The target is small nuclear ribonucleoprotein G from Conoidasida.

Target sequence: MPSVIGKAGPPADLRRFMEKRLDVHLSGGRRVVGVMRGYDTFMNVVLDNALELRGRPGSKQVERNELGMVVIRGNSILDWECLDKVRP

Starting nanobody, numbered sequentially along its chain: QVQLVESGGGLVQPGGSLRLSCAASGFTLSTAFMGWFRQDPGKEREFVAALDGIGGVTAYADSVKGRFTISRDNAKNTLYLQMNNPKPEDTAVYYCARQDGEIYVVKAGSFDYWGQGTQVTVSS

The predicted pose of the binder on its target:
Amino acid sequence: MPSVIGKAGPPADLRRFMEKRLDVHLSGGRRVVGVMRGYDTFMNVVLDNALELRGRPGSKQVERNELGMVVIRGNSILDWECLDKVRP
Amino acid sequence: QVQLVESGGGLVQPGGSLRLSCAASGFTLSTAFMGWFRQDPGKEREFVAALDGIGGVTAYADSVKGRFTISRDNAKNTLYLQMNNPKPEDTAVYYCARQDGEIYVVKAGSFDYWGQGTQVTVSS
């Protein structure tokens, strides 16, 4: 099953992605993967066990930087992908 | 210009409650990412709770989840930490802090502005 992909902007129903792993693509080419623990109406999101990834997706030379728990400003999100399976 | 002043610390009995306050000046608290940290002597500051500005998203350390509540009063430009059912291990100096930026990491090293701290002692 393909992953669900979201984009920045007025929130889709983020409730369905609670406790799911998200791959969040940010301005400036930054990328953070973590488990979504919370969100708000401005699409600010809380990720737990967050890893900042450096390198191209699918590259074997991906640097990982452990961030722990982070809050990402919604206006910095370009798009995101849910890495876990989500039913409609 | 930016100032954070904690208050409300003191002695509390296990199972009681205490509310800490952080009066902010030099900025509008509701637009900032704010946090509470605590520190035992000789240790690094430990994350306790954080509150996002506009949307009000909260994050908590596992050790306090369900017992502590972070909140704010925008009219008073004041951040709060409600400490319910405190335990002796919650004894520490508590600090209010603000982080600038786009990604807010809940680690002490990522916060830019700090208060002077308020002592909380949980008696046995």

Nothing here has been measured: every structure and every effect on binding is a model's prediction.

## Positions 54, 55 and 104

The first candidate swaps I to E at position 54, G to H at 55 and Y to D at 104. Computed against the starting design, it is negative for binding.

The binder's I54 and G55, in CDR2, only graze the target. Its Y104, in CDR3, rests against target V71 and R73 and shares a backbone hydrogen bond with V71. Losing that ring may be costly, but the candidate has no reliable pose, and the three swaps cannot be separated.

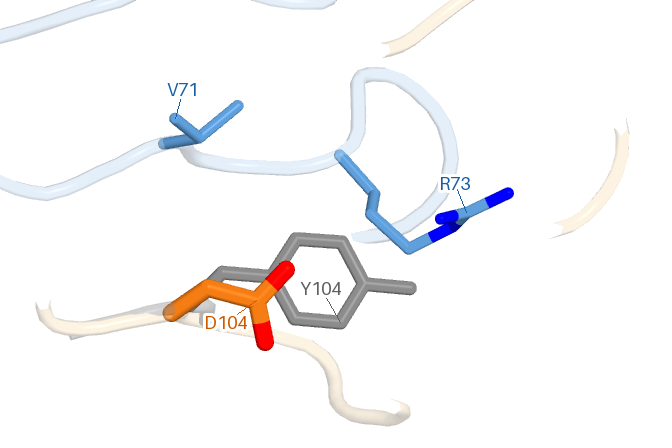
Y to D at position 104 beside target V71 and R73, with the old side chain gray, the new one orange and target residues blue. Dashes in these pictures mark polar contacts in a single prediction; some don't hold up in repeat predictions, and the text doesn't count them.

## Position 105

With V to I at position 105, one would expect the nanobody to bind about as tightly as the starting design. Valine touches target L67 and V70, while isoleucine packs against V70 alone. This hydrophobic patch seems to accept either, and the swap is not kept.

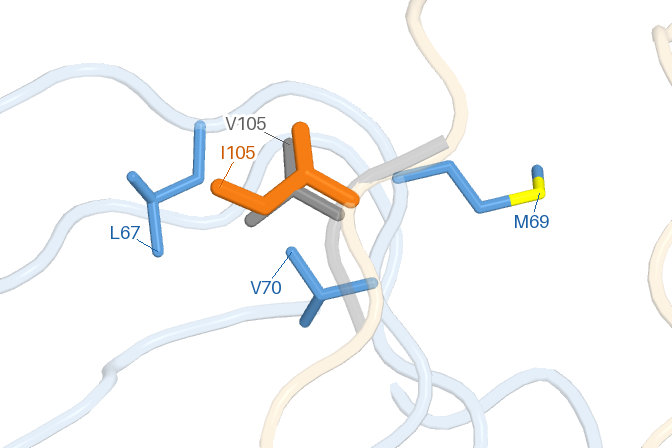
V to I at position 105, with target L67, M69 and V70.

## Position 33

The predicted effect of F to Y at position 33 on binding is negative. In the starting design, this CDR1 phenylalanine lies against target V71. An added hydroxyl may suit that nonpolar contact poorly, though there is no dependable pose to confirm it.

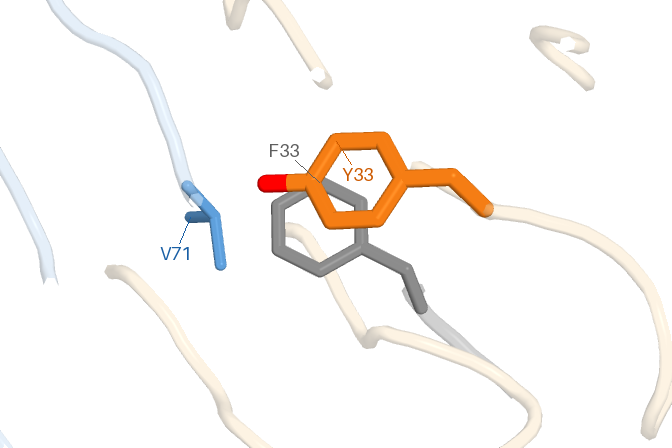
F to Y at position 33, with target V71.

## Position 54

With I to P at position 54, modelled binding improves over the start. Isoleucine only brushes target F42, whereas proline packs against target R73. That arginine also gains packing from binder D52 and a hydrogen bond from the backbone of binder T31, while losing its backbone bond with binder E102.

Proline's rigid ring may hold CDR2 in a shape that suits the arginine. This candidate becomes the best design so far.

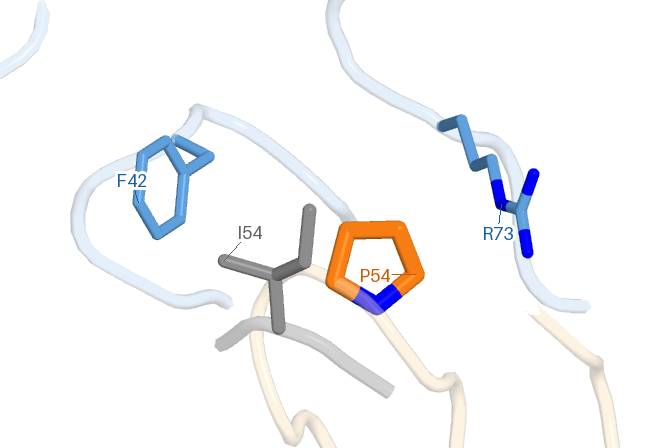
I to P at position 54, with target F42 and R73.

## Position 56

Swapping G to T at position 56 computes as negative for binding against the best design so far. The glycine makes only glancing contact with target D40, and the threonine version cannot be placed with confidence. Perhaps the loop needs glycine's backbone freedom.

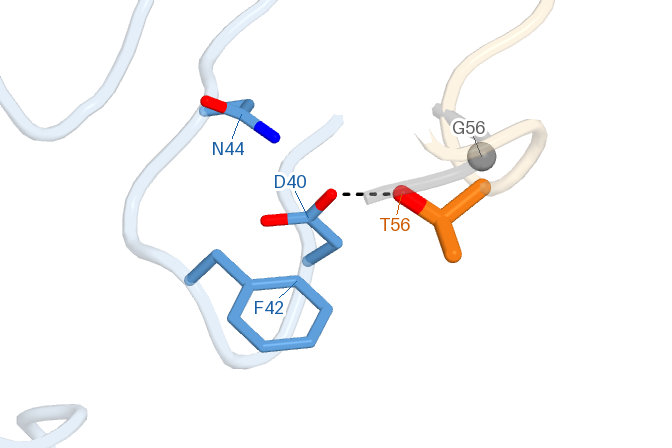
G to T at position 56, with target D40, F42 and N44.

## Positions 54, 103 and 105

This candidate combines P to I at position 54, I to V at 103 and V to I at 105. One would expect it to bind more weakly than the best design so far.

Binder I103 nestles against target L26, R30 and V70, while the shorter valine hardly reaches the surface. Positions 54 and 105 keep their partners, but binder D52 stops packing against target R73. Both the shortened side chain and the missing proline could contribute.

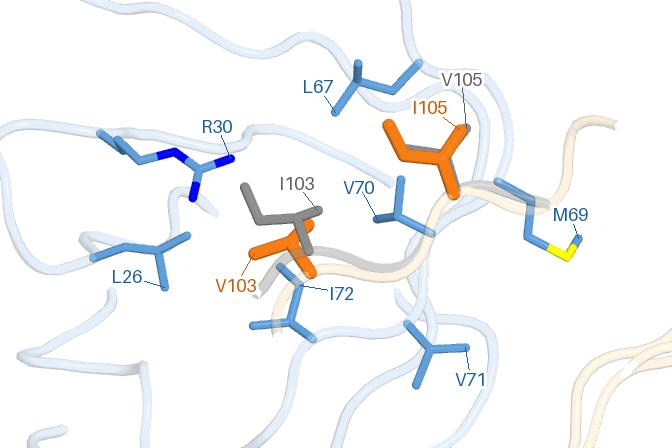
I to V at position 103 and V to I at 105, with target L26, R30, L67 and V70.

## Positions 53, 57 and 104

The joint effect of G to P at position 53, V to T at 57 and Y to F at 104 on predicted binding is negative.

Binder T57 gains a hydrogen bond to target D40 but gives up valine's packing against target Y39 and D40. Binder F104 keeps the ring contacts yet loses tyrosine's hydrogen bond to target R73, and position 53 stays peripheral. Either loss might outweigh the new bond.

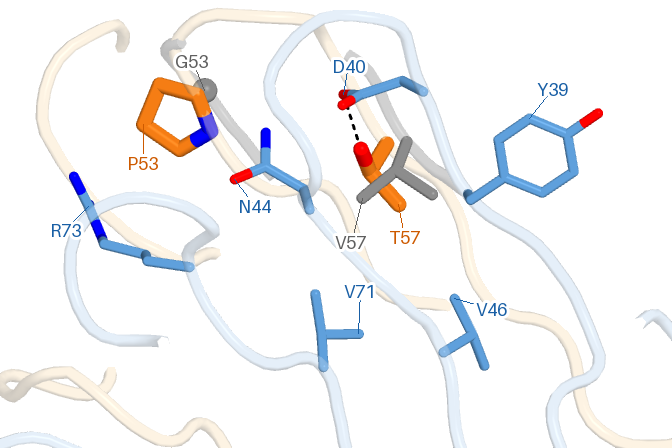
V to T at position 57 and G to P at 53, with target Y39, D40, N44 and R73.

## Positions 53, 102 and 104

With G to I at position 53, E to I at 102 and Y to N at 104, modelled binding suffers.

Binder E102's salt bridge to target R30 disappears, and binder positions 52, 54 and 104 all stop packing against target R73. The isoleucine at 53 finds no lasting partner. New contacts, including a salt bridge from binder D100 to target R73, apparently fail to compensate.

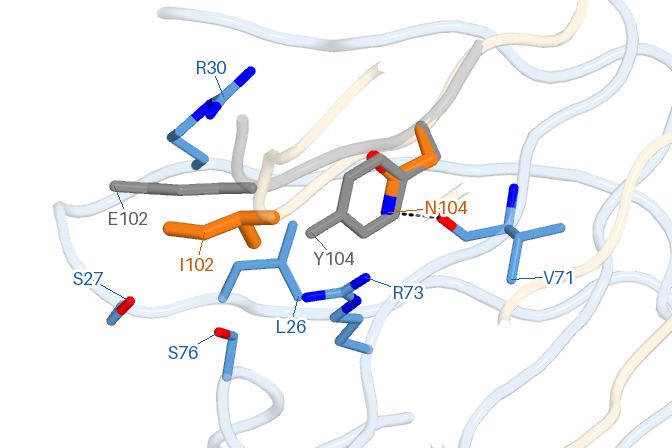
Y to N at position 104 and E to I at 102, with target R30, V71, R73 and S76.

## Positions 54, 56 and 106

Next come P to G at position 54, G to V at 56 and V to S at 106. Computed against the best design so far, they are strongly negative for binding.

The swaps remove the proline that meets target R73, a flexible glycine, and the valine that lies against target M69. Small, polar serine is plausibly a poor partner for methionine, but no trustworthy pose emerges to show which change matters.

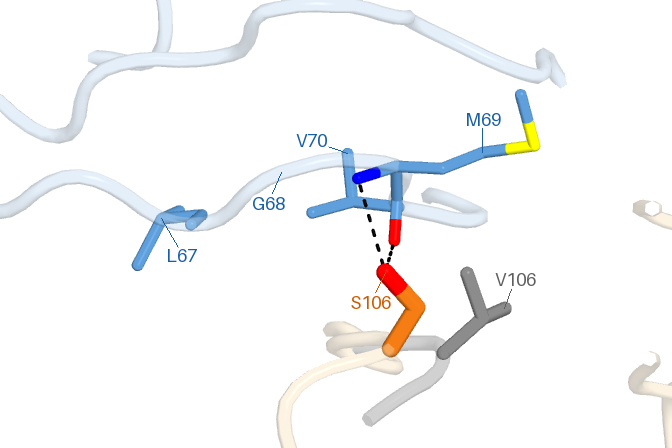
V to S at position 106, with target L67, G68, M69 and V70.

## Positions 59, 103 and 105

Given A to P at position 59, I to V at 103 and V to L at 105, one would expect far weaker binding than from the best design so far.

All three original residues meet hydrophobic parts of the target: position 59 at V46, 103 at L26 and V70, and 105 at L67 and V70. Reshaping them together may spoil the fit, although the new pose is too uncertain to tell.

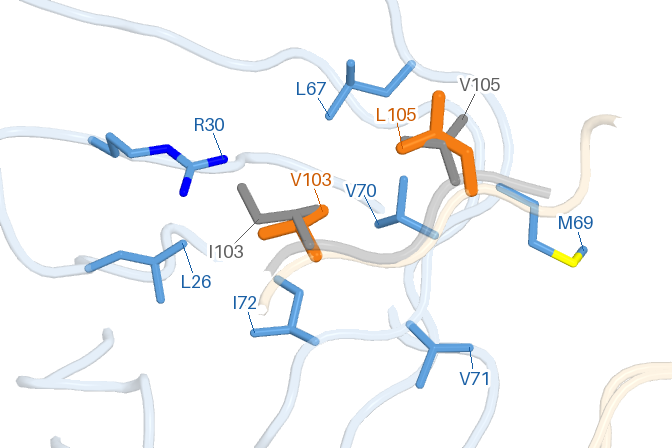
I to V at position 103 and V to L at 105, with target L26, R30, L67 and V70.

## Position 54 again

The computed effect of P to L at position 54 on binding is negative. Leucine only skims target F42 and R73, and the arginine loses its contacts with binder T31 and D52, including a salt bridge to the latter. Binder D52 instead hydrogen-bonds to target N44, close to the like charge of target D40. This suggests that proline helps partly by steering the aspartate toward an opposite charge.

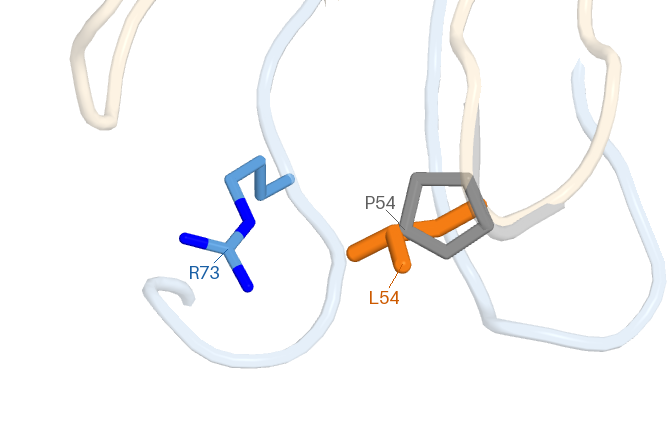
P to L at position 54, with target R73.

## Positions 52, 54 and 105

With D to L at position 52, P to I at 54 and V to I at 105, predicted binding improves greatly.

Position 52 trades its salt bridge with target R73 for packing against target N44 and V71. Binder I54 now rests on target F42, and backbone hydrogen bonds form from binder I54, V57 and E102 to target N44, D40 and R73, respectively. Position 105 keeps its partners.

Only L52 distinguishes this sequence from the neutral second candidate, so leucine earns the credit. It probably adds nonpolar contact while removing repulsion from target D40. This is now the best design so far.

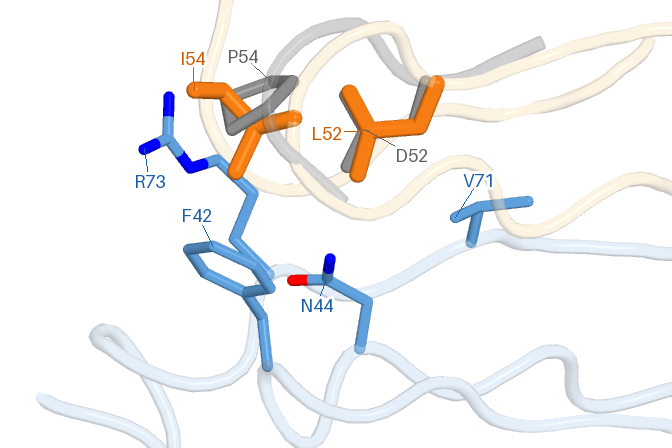
D to L at position 52 and P to I at 54, with target F42, N44, V71 and R73.

## Positions 55, 56 and 57

Swapping G to M at position 55, G to D at 56 and V to M at 57 computes as strongly negative for binding against the best design so far.

Binder M55 reaches target F42, and M57 spreads onto target N44, V45 and V46. However, the backbone bonds to target D40 and N44 vanish, and binder D56 makes no stable contact. The added bulk may displace CDR2, and an acid near target D40 could add repulsion.

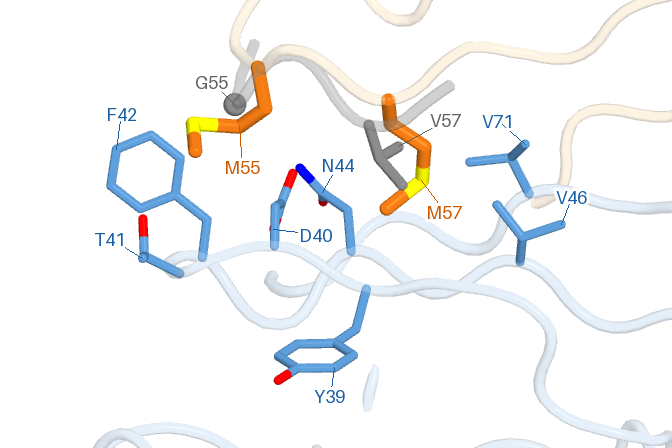
V to M at position 57 and G to M at 55, with target Y39, D40, F42, N44 and V46.

## Position 101

One would expect G to N at position 101 to weaken binding relative to the best design so far. Glycine lightly touches target R73, while asparagine has no consistent partner. Binder I103 gains packing against target V70, but binder E102 loses its packing and backbone bond with target R73. Glycine may permit the loop shape those contacts need.

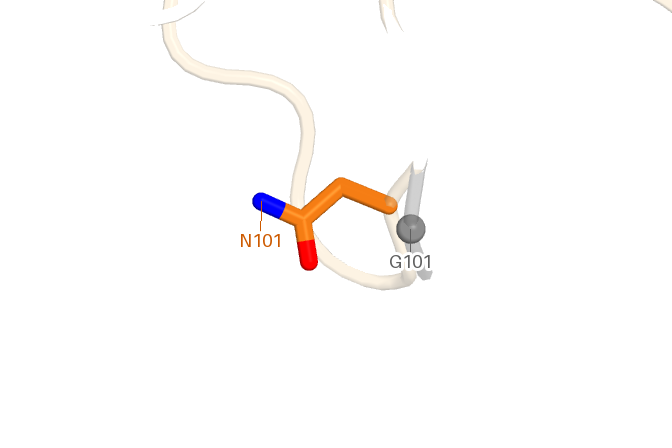
G to N at position 101, with no target residue near enough to draw.

## Position 55

The modelled effect of G to K at position 55 on binding is negative. Glycine sits lightly against target D40, F42 and N44, and lysine settles on nothing despite the nearby acid. Binder I54 loses its hold on target F42 and N44, and binder V57 its backbone bond to target D40. There may be too little room here for a long side chain.

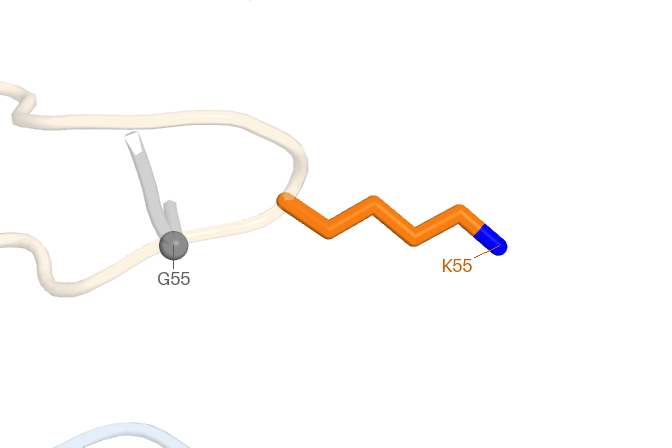
G to K at position 55, with the old binder overlaid on the new pose and no target residue near enough to draw.

## Positions 102, 103 and 106

With E to L at position 102, I to T at 103 and V to T at 106, predicted binding suffers badly.

Leucine lacks the polar side chain of E102, which hydrogen-bonds to target S76. The threonines bring hydroxyls to positions that had nonpolar contacts with target L26 and M69. These mismatches are plausible causes, but without a credible pose they remain guesses.

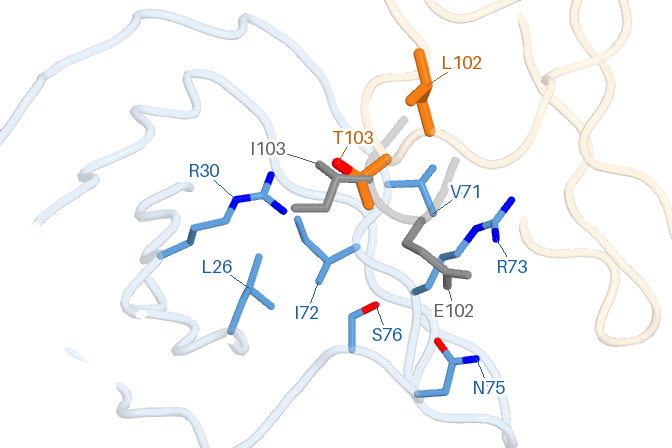
I to T at position 103 and E to L at 102, with target L26, R30, R73 and S76.

## What this target wants

The best design overall is: QVQLVESGGGLVQPGGSLRLSCAASGFTLSTAFMGWFRQDPGKEREFVAALLGIGGVTAYADSVKGRFTISRDNAKNTLYLQMNNPKPEDTAVYYCARQDGEIYIVKAGSFDYWGQGTQVTVSS

It differs from the start by D to L at position 52 and V to I at 105. It is predicted to bind far better, with a confidently modelled interface.

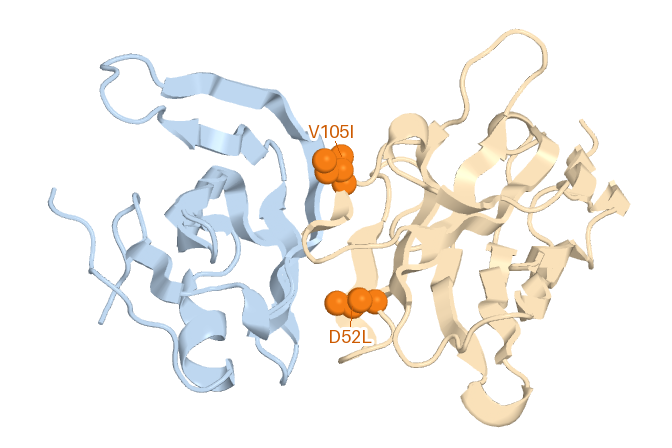
The final complex, with the target pale blue, the binder pale orange and side chains that differ from the start as orange spheres.

The predictions favor a CDR3 that pairs backbone to backbone with the target, joining binder E102, Y104 and V106 to target R73, V71 and M69. Hydrophobic side chains accompany that pairing: isoleucine at 103 against target L26, valine or isoleucine at 105 by target V70, and phenylalanine at 33 against target V71. Small polar residues at 103, 104 and 106 appear only in poorer candidates, though always alongside other swaps.

In CDR2, the clearest predicted preference is leucine over aspartate at 52. With leucine there, isoleucine at 54 meets target F42 and valine at 57 covers target Y39 and D40. With aspartate at 52, proline is the favored residue at 54. The predictions argue against an acid close to target D40, tyrosine at 33, and larger residues in place of the binder's glycines at 55, 56 and 101, which make little contact themselves but seem to let their neighbors fit.